How does an antibody hold on to a surface crowded with carboxylates and amides? Such groups are comfortable in water, and burying them carries a cost unless the binder supplies suitable partners. That was the problem posed by an acidic patch of loops and strands on mouse small ubiquitin-related modifier 2 (SUMO2).

The target sequence: MADEKPKEGVKTENNDHINLKVAGQDGSVVQFKIKRHTPLSKLMKAYCERQGLSMRQIRFRFDGQPINETDTPAQLEMEDEDTIDVFQQQTGG

The starting antibody Fv: VH: QVQLVQSGAEVKKPGASVKVSCKAFGYTFTIGFMHWVRQAPGQGLEWVGWILFGIGRTNYAQKFQGRVTMTRDTSISTAYMELSRLRSDDTAVYYCARRERNQPGFGIWGQGTMVTVSS VL: DIQMTQSPSSVSASVGDRVTIACRASESISNYLNWYQQRPGKAPQLLIYAASTLQSGVPSRFSGSGSGTDFTLTINSLQPEDFATYYCQQDLYFPQTFGGGTKLEIK

Predicted structure:
């Protein structure tokens, strides 16, 4: 009944890197590996380059909150496999 | 298994302050954003603000700016909400709440703390 | 701030009935809409997130639909434990805001 699959070492034990998912409004998901103390602006720029998008026209949020360019995964208490949401900029709200 | 346990009911006079605690149990990961939501008797839910547990950053609803202070003690996994200059319309149940990992919405709630402000 | 308007404010229904509760946002919130159930004397409990995704453990008689500004919570075949107050909440824009609630009472 219970099936415990072998796992690689837990990524949080490494403490240097985590895997983050970036989810678009269209249901797309792109994965990034980033050091916990690296500014998330690096990830945001990489996402925009990969997707052909402008940083000006989209916003990044974690746990419903805007991500500042200088925020790091450690500062936002992100954990391995956490999701960052991407939205189009909207007027009036 | 994740659980939020709040401090007990409080009765206060107008002008006083109250500090409600919310202790987290059963976490194998960081606590993250802890939200506070209140509910006056017979009324709806009102978001008060959040604290980002690790670094202590806060964000408050405009209505509570200047009267609410959210803090935490990371050594005992406990968040606090203090509301000052209490008025009778601050009578409410105060809840701490948070999202489950990678899931929208408040999936985890404390049991609530009744704060009664009466002259 | 995004205003969330629920209707009706209360509804009276019998066990077995189908009940529909509406929630309207003052601006488009895409699918960033959550539903909560609150039984008397208890903390709210998440029922539905992202407009239509059921929280783990929620019975399939609950369903959510809508996107943009108009959202609906539907309860098929109402059960005694479903008599409670229901709240919608948007979590796209700061500050997150709740609807005023819909009280579901037994007829």
């Amino acid at each position: 009944m219970a099936d415990e699959k072998p796992k690689e070492g837990v990524k949080t034990e490494n403490n240097d890197h985590i895997n983050l998912k970036v989810a678009g409004q269209d249901g797309s998901v792109v994965q990034f590996k980033i050091k916990r103390h690296t500014p998330l602006s690096k990830l945001m720029k990489a996402y925009c380059e990969r997707q052909g998008l402008s940083m000006r026209q989209i916003r990044f949020r974690f746990d419903g909150q805007p991500i500042n360019e200088t925020d790091t995964p450690a500062q936002l208490e992100m954990e391995d496999e956490d999701t960052i949401d991407v939205f189009q900029q909207q007027t009036g709200g | 298994q994740v659980q939020l346990v709040q401090s007990g009911a409080e009765v206060k006079k107008p002008g006083a302050s109250v500090k409600v605690s919310c202790k987290a149990f059963g976490y194998t990961f960081t606590i993250g954003f802890m939200h506070w939501v209140r509910q006056a008797p017979g009324q709806g839910l009102e978001w008060v603000g959040w604290i980002l547990f690790g670094i202590g950053r806060t964000n408050y609803a405009q209505k509570f700016q200047g009267r609410v202070t959210m803090t935490r003690d990371t050594s005992i996994s406990t968040a606090y909400m203090e509301l000052s200059r209490l008025r009778s319309d601050d009578t409410a149940v105060y809840y701490c709440a948070r999202r489950e990992r990678n899931q929208p919405g408040f999936g985890i709630w404390g049991q609530g703390t009744m704060v009664t402000v009466s002259s | 701030d995004i205003q969330m308007t629920q209707s009706p404010s209360s509804v009276s229904a019998s066990v077995g009935d189908r009940v529909t509760i509406a929630c309207r946002a003052s601006e488009s919130i895409s699918n960033y809409l959550n539903w909560y159930q609150q039984r008397p004397g208890k903390a709210p409990q998440l029922l539905i997130y992202a407009a239509s995704t059921l929280q783990s453990g929620v019975p399939s008689r609950f369903s959510g639909s809508g996107s943009g500004t108009d959202f609906t919570l539907t309860i098929n075949s109402l059960q005694p434990e479903d008599f409670a107050t229901y709240y919608c909440q948007q979590d796209l824009y700061f500050p997150q805001t709740f609807g005023g609630g819909t009280k579901l009472e037994i007829k």

All structures and binding effects here are computational estimates that experiments would have to confirm. Numbering runs sequentially along each chain. Antibody residues are labelled heavy or light, and all others belong to the target. Each design was made from the best one so far, called the parent sequence.

The first design, heavy F29Y+L52G, was a far poorer predicted binder. Heavy F29 in CDR-H1 had rested against target E79, and heavy L52 in CDR-H2 against L76 and E77. The mutant could not be placed reliably on the target, so the effects of adding a hydroxyl and deleting a hydrophobic side chain could not be traced.

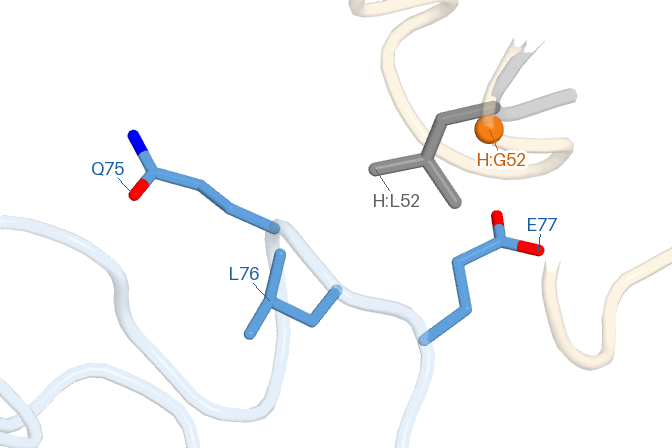
Heavy L52G near target Q75, L76 and E77, with the old side chain in gray, the new residue in orange and target residues in blue. In every panel, a dashed line is a polar contact in that particular model; the description keeps to bonds found in a majority of the models.

With light F94N, the modelled interface improved greatly. This CDR-L3 phenylalanine had only grazed target Q65, whereas asparagine hydrogen-bonded to it, suggesting that the glutamine was better served by another amide. Elsewhere, heavy N102 exchanged a hydrogen bond to the E81 backbone for one to D82, and the heavy F53 backbone bonded to E77. This became the parent sequence.

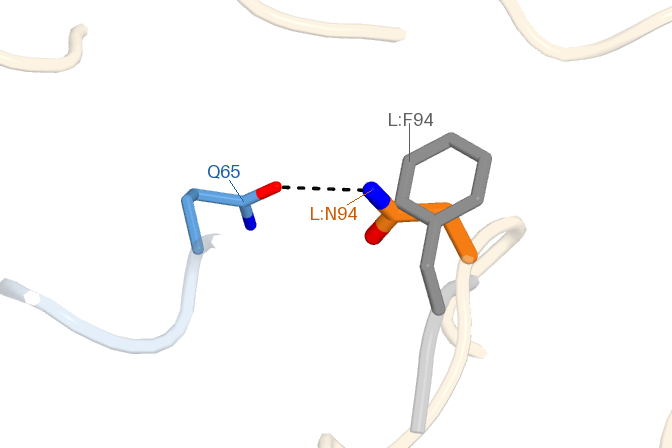
Light F94N beside target Q65.

Heavy F33M made the modelled interaction much weaker. In CDR-H1, methionine lay against target D63 and Q65 just as phenylalanine had. Heavy T30 and F53 lost hydrogen bonds while heavy H35 gained one, so the contacts did not readily explain so large a drop. A rigid ring may have supported the loop better than a flexible chain.

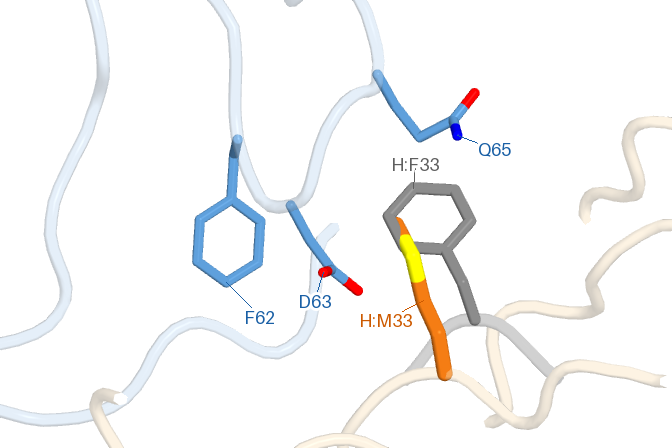
Heavy F33M with target F62, D63 and Q65.

Under heavy L52A+I55S, the modelled interface deteriorated sharply. The two CDR-H2 side chains had leaned on target L76 and Q75, respectively, and shrinking both left no dependable bound arrangement. Lost hydrophobic bulk was a plausible cause, though neither mutation could be blamed alone.

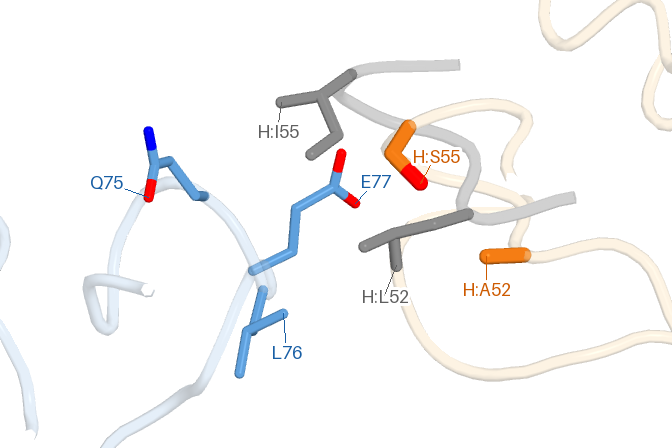
Heavy L52A+I55S near target Q75, L76 and E77.

Heavy G32R+F33Y was a better predicted binder. Heavy G32 had offered only a backbone hydrogen bond to target E77. Arginine kept it, added a bond to the E77 backbone, settled against F62, D63 and E77, and formed salt bridges with E79 and D82, a natural match for this acidic cluster. Heavy Y33 preserved the ring's contacts and gained a backbone hydrogen bond to D63. Both mutations were carried forward, although this design could not separate their contributions.

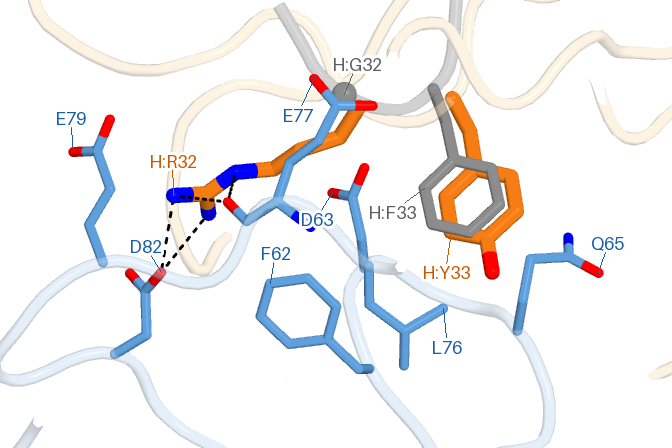
Heavy G32R+F33Y among target F62, D63, Q65, E77, E79 and D82.

The modelled interaction got slightly stronger with heavy W50N. The CDR-H2 tryptophan had both pressed against target Q65 and hydrogen-bonded to it. Asparagine kept just the hydrogen bond, and heavy N59 formed another. Together with light N94, this surrounded Q65 with small amides, which may have made up for the missing ring. The mutation joined the parent sequence.

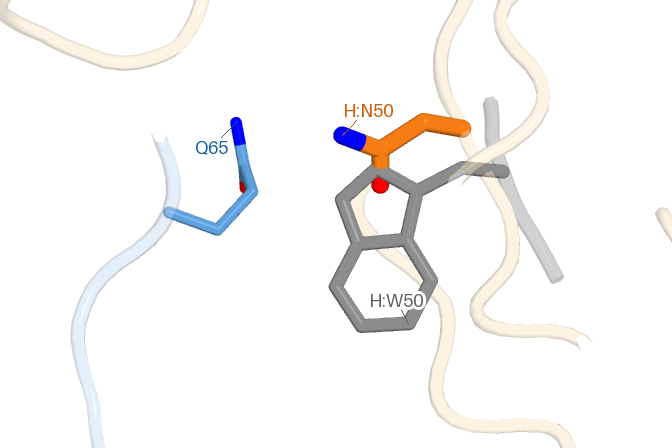
Heavy W50N beside target Q65.

Heavy T28N left predicted binding about the same and was not kept. The CDR-H1 threonine had merely brushed target E79, and asparagine found no lasting contact. Heavy Y27 and R101 gained interactions with E79 while heavy T30 lost its hold on E77, changes that may have cancelled out.

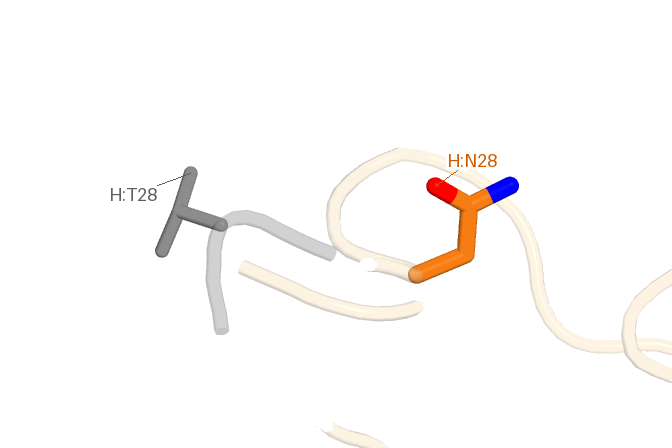
Heavy T28N, with the old binder laid onto the new pose and no target residue close enough to draw.

Heavy R57Y was a comparable predicted binder, so the arginine stayed. Its salt bridge from CDR-H2 to target D71 gave way to tyrosine hydrogen bonds with N68 and D71, plus close contact with D71. A neutral polar group could apparently stand in for the charge here.

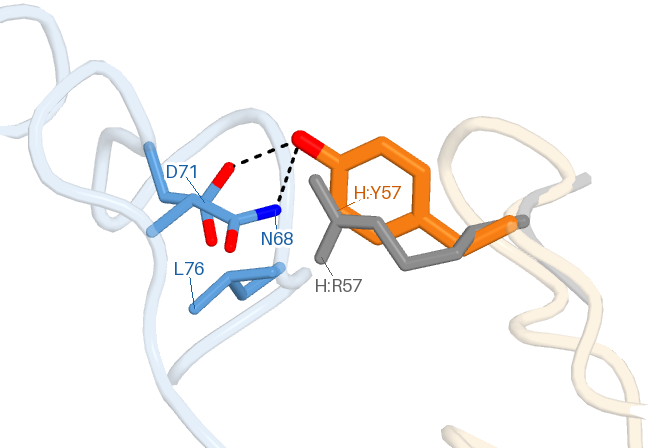
Heavy R57Y with target N68, D71 and L76.

The modelled interface held level with heavy H35T, which was set aside. The CDR-H1 histidine had been at the fringe of target Q65, and the shorter threonine made no consistent target contact. Heavy N50 lost its bond to Q65, perhaps offset by a restored bond from the light L92 backbone to R61.

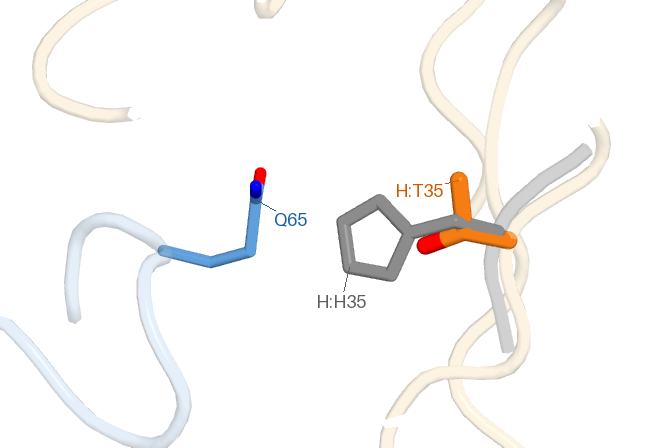
Heavy H35T near target Q65.

Heavy F29Y, this time alone, made little difference to the modelled interaction and was not adopted. Tyrosine turned a glancing contact with target E79 into a fuller one, while heavy R32 lost its bond to the E77 backbone. This tolerance pointed to heavy L52G as the likelier problem in the first design, although the parent sequence had since changed.

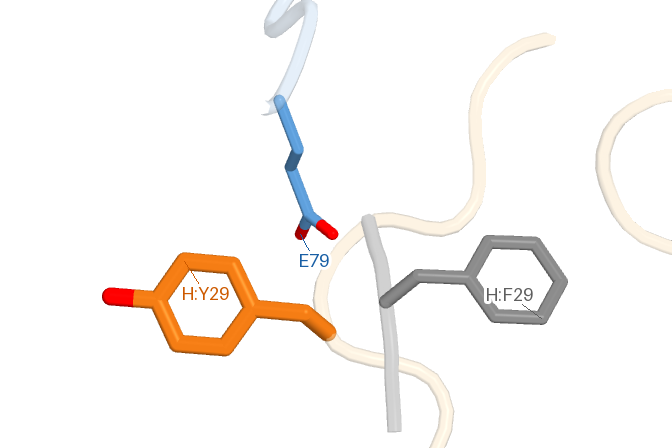
Heavy F29Y beside target E79.

With heavy I55Q, predicted binding was essentially unchanged, and the parent sequence stood. Isoleucine had sat against target Q75, whereas glutamine only skimmed Q75 and E77, and heavy L52 regained contact with L76. A hydrophobic side chain therefore seemed optional at heavy position 55.

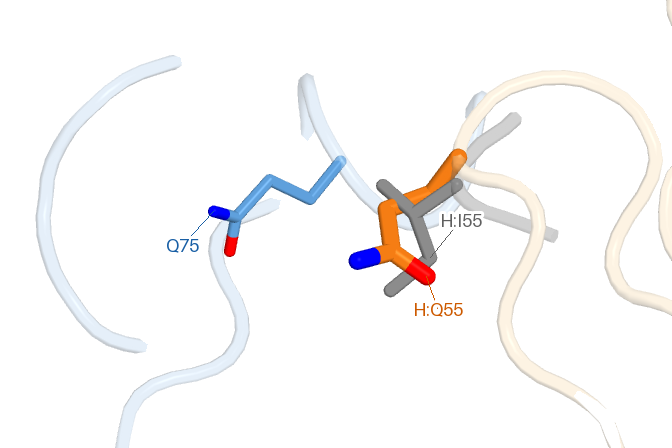
Heavy I55Q beside target Q75.

Heavy L52V was a slightly poorer predicted binder. In this parent sequence, leucine made only faint contact with target Q75 and L76, and valine kept just the touch on L76. Heavy R32 and N59 also lost hydrogen bonds. Every design that shortened heavy L52 had fared worse, suggesting that its reach or its support of CDR-H2 mattered.

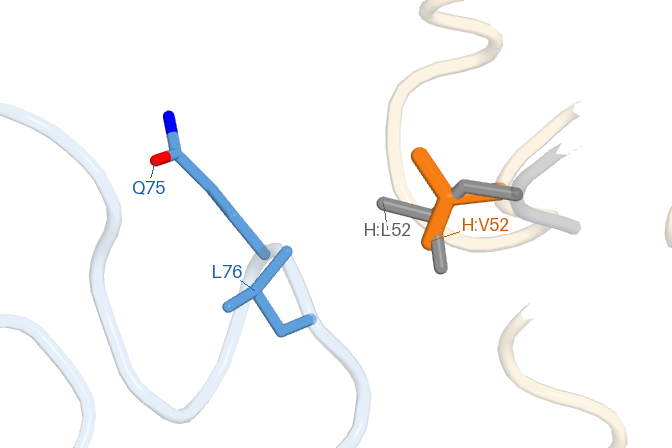
Heavy L52V near target Q75 and L76.

Heavy F29N gave a modelled interaction of similar strength and was left behind. Asparagine lay against target E79 and hydrogen-bonded to it, where phenylalanine had hardly reached, but heavy R32 and N59 lost bonds to the E77 backbone and Q65. A new hydrogen bond may yield little when it replaces one to water or unsettles its neighbors.

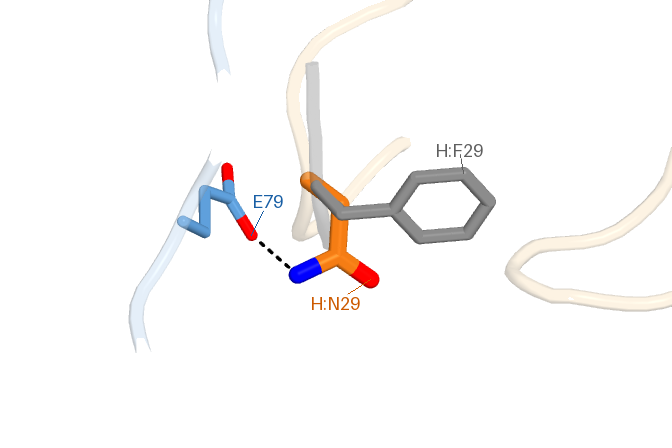
Heavy F29N beside target E79.

The reversion heavy Y33F had no appreciable effect on predicted binding, and tyrosine was retained. Either residue contacted target D63 and Q65 and bonded to D63 through its backbone. The hydroxyl thus looked dispensable, implying that heavy G32R had supplied the gain in the earlier pair.

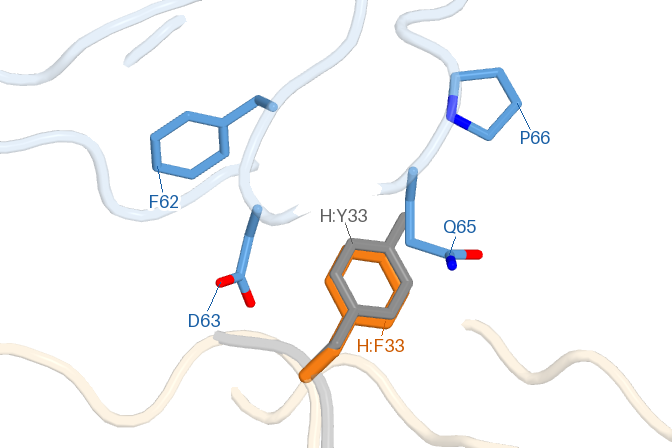
Heavy Y33F with target F62, D63, Q65 and P66.

With heavy G54N+R99N, the modelled interface deteriorated. In CDR-H2, heavy N54 kept glycine's backbone bond to target E77, nestled against that residue and bonded to the backbones of A74 and Q75. In CDR-H3, heavy R99 had lain against D63, close to the like-charged R61, and asparagine instead hydrogen-bonded to D63. These contacts looked favorable and did not explain the result. Heavy T30 and N59 did lose existing hydrogen bonds, and giving up glycine's flexibility or a positive charge may have hurt, but neither mutation was tested alone.

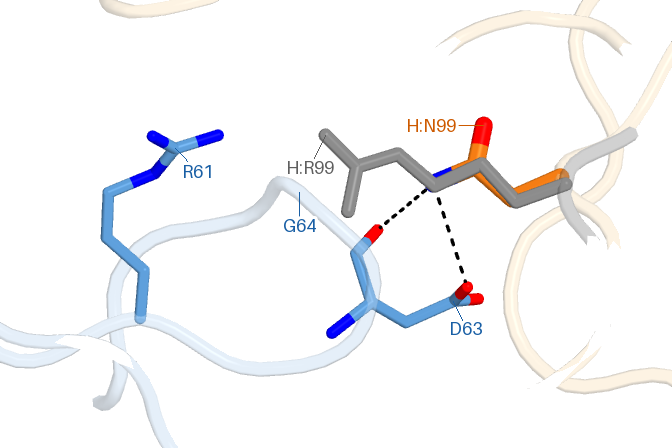
Heavy R99N with target R61, D63 and G64.

The best design overall combined light F94N with heavy G32R+F33Y+W50N and was a far better predicted binder than the start, with a confidently modelled interface.

Its sequence: VH: QVQLVQSGAEVKKPGASVKVSCKAFGYTFTIRYMHWVRQAPGQGLEWVGNILFGIGRTNYAQKFQGRVTMTRDTSISTAYMELSRLRSDDTAVYYCARRERNQPGFGIWGQGTMVTVSS VL: DIQMTQSPSSVSASVGDRVTIACRASESISNYLNWYQQRPGKAPQLLIYAASTLQSGVPSRFSGSGSGTDFTLTINSLQPEDFATYYCQQDLYNPQTFGGGTKLEIK

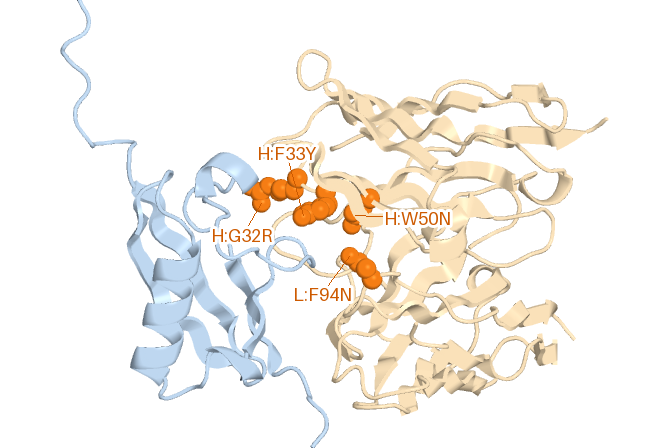
The whole final complex, with the target in pale blue, the binder in pale orange and side chains that differ from the start as orange spheres.

For this target, the predictions favored small amides around Q65, especially asparagine at light 94 and, more modestly, at heavy 50, alongside heavy N59. They also favored arginine at heavy 32 reaching toward D82, an aromatic ring at heavy 33 against D63 and Q65, and leucine at heavy 52. Other contacts came from positions never varied: heavy T30 at E77 and E79, heavy R101 and N102 around D82, and light Y32, D91 and L92 around R61 and F87.

Heavy positions 28, 29, 35, 55 and 57 tolerated the single mutations tried, without benefit. The predictions argued against shortening heavy L52, exchanging the ring at heavy 33 for methionine, or replacing heavy G54 and R99 together with asparagine. They favored matching the target's amides and acids while keeping the ring and leucine beside those polar contacts.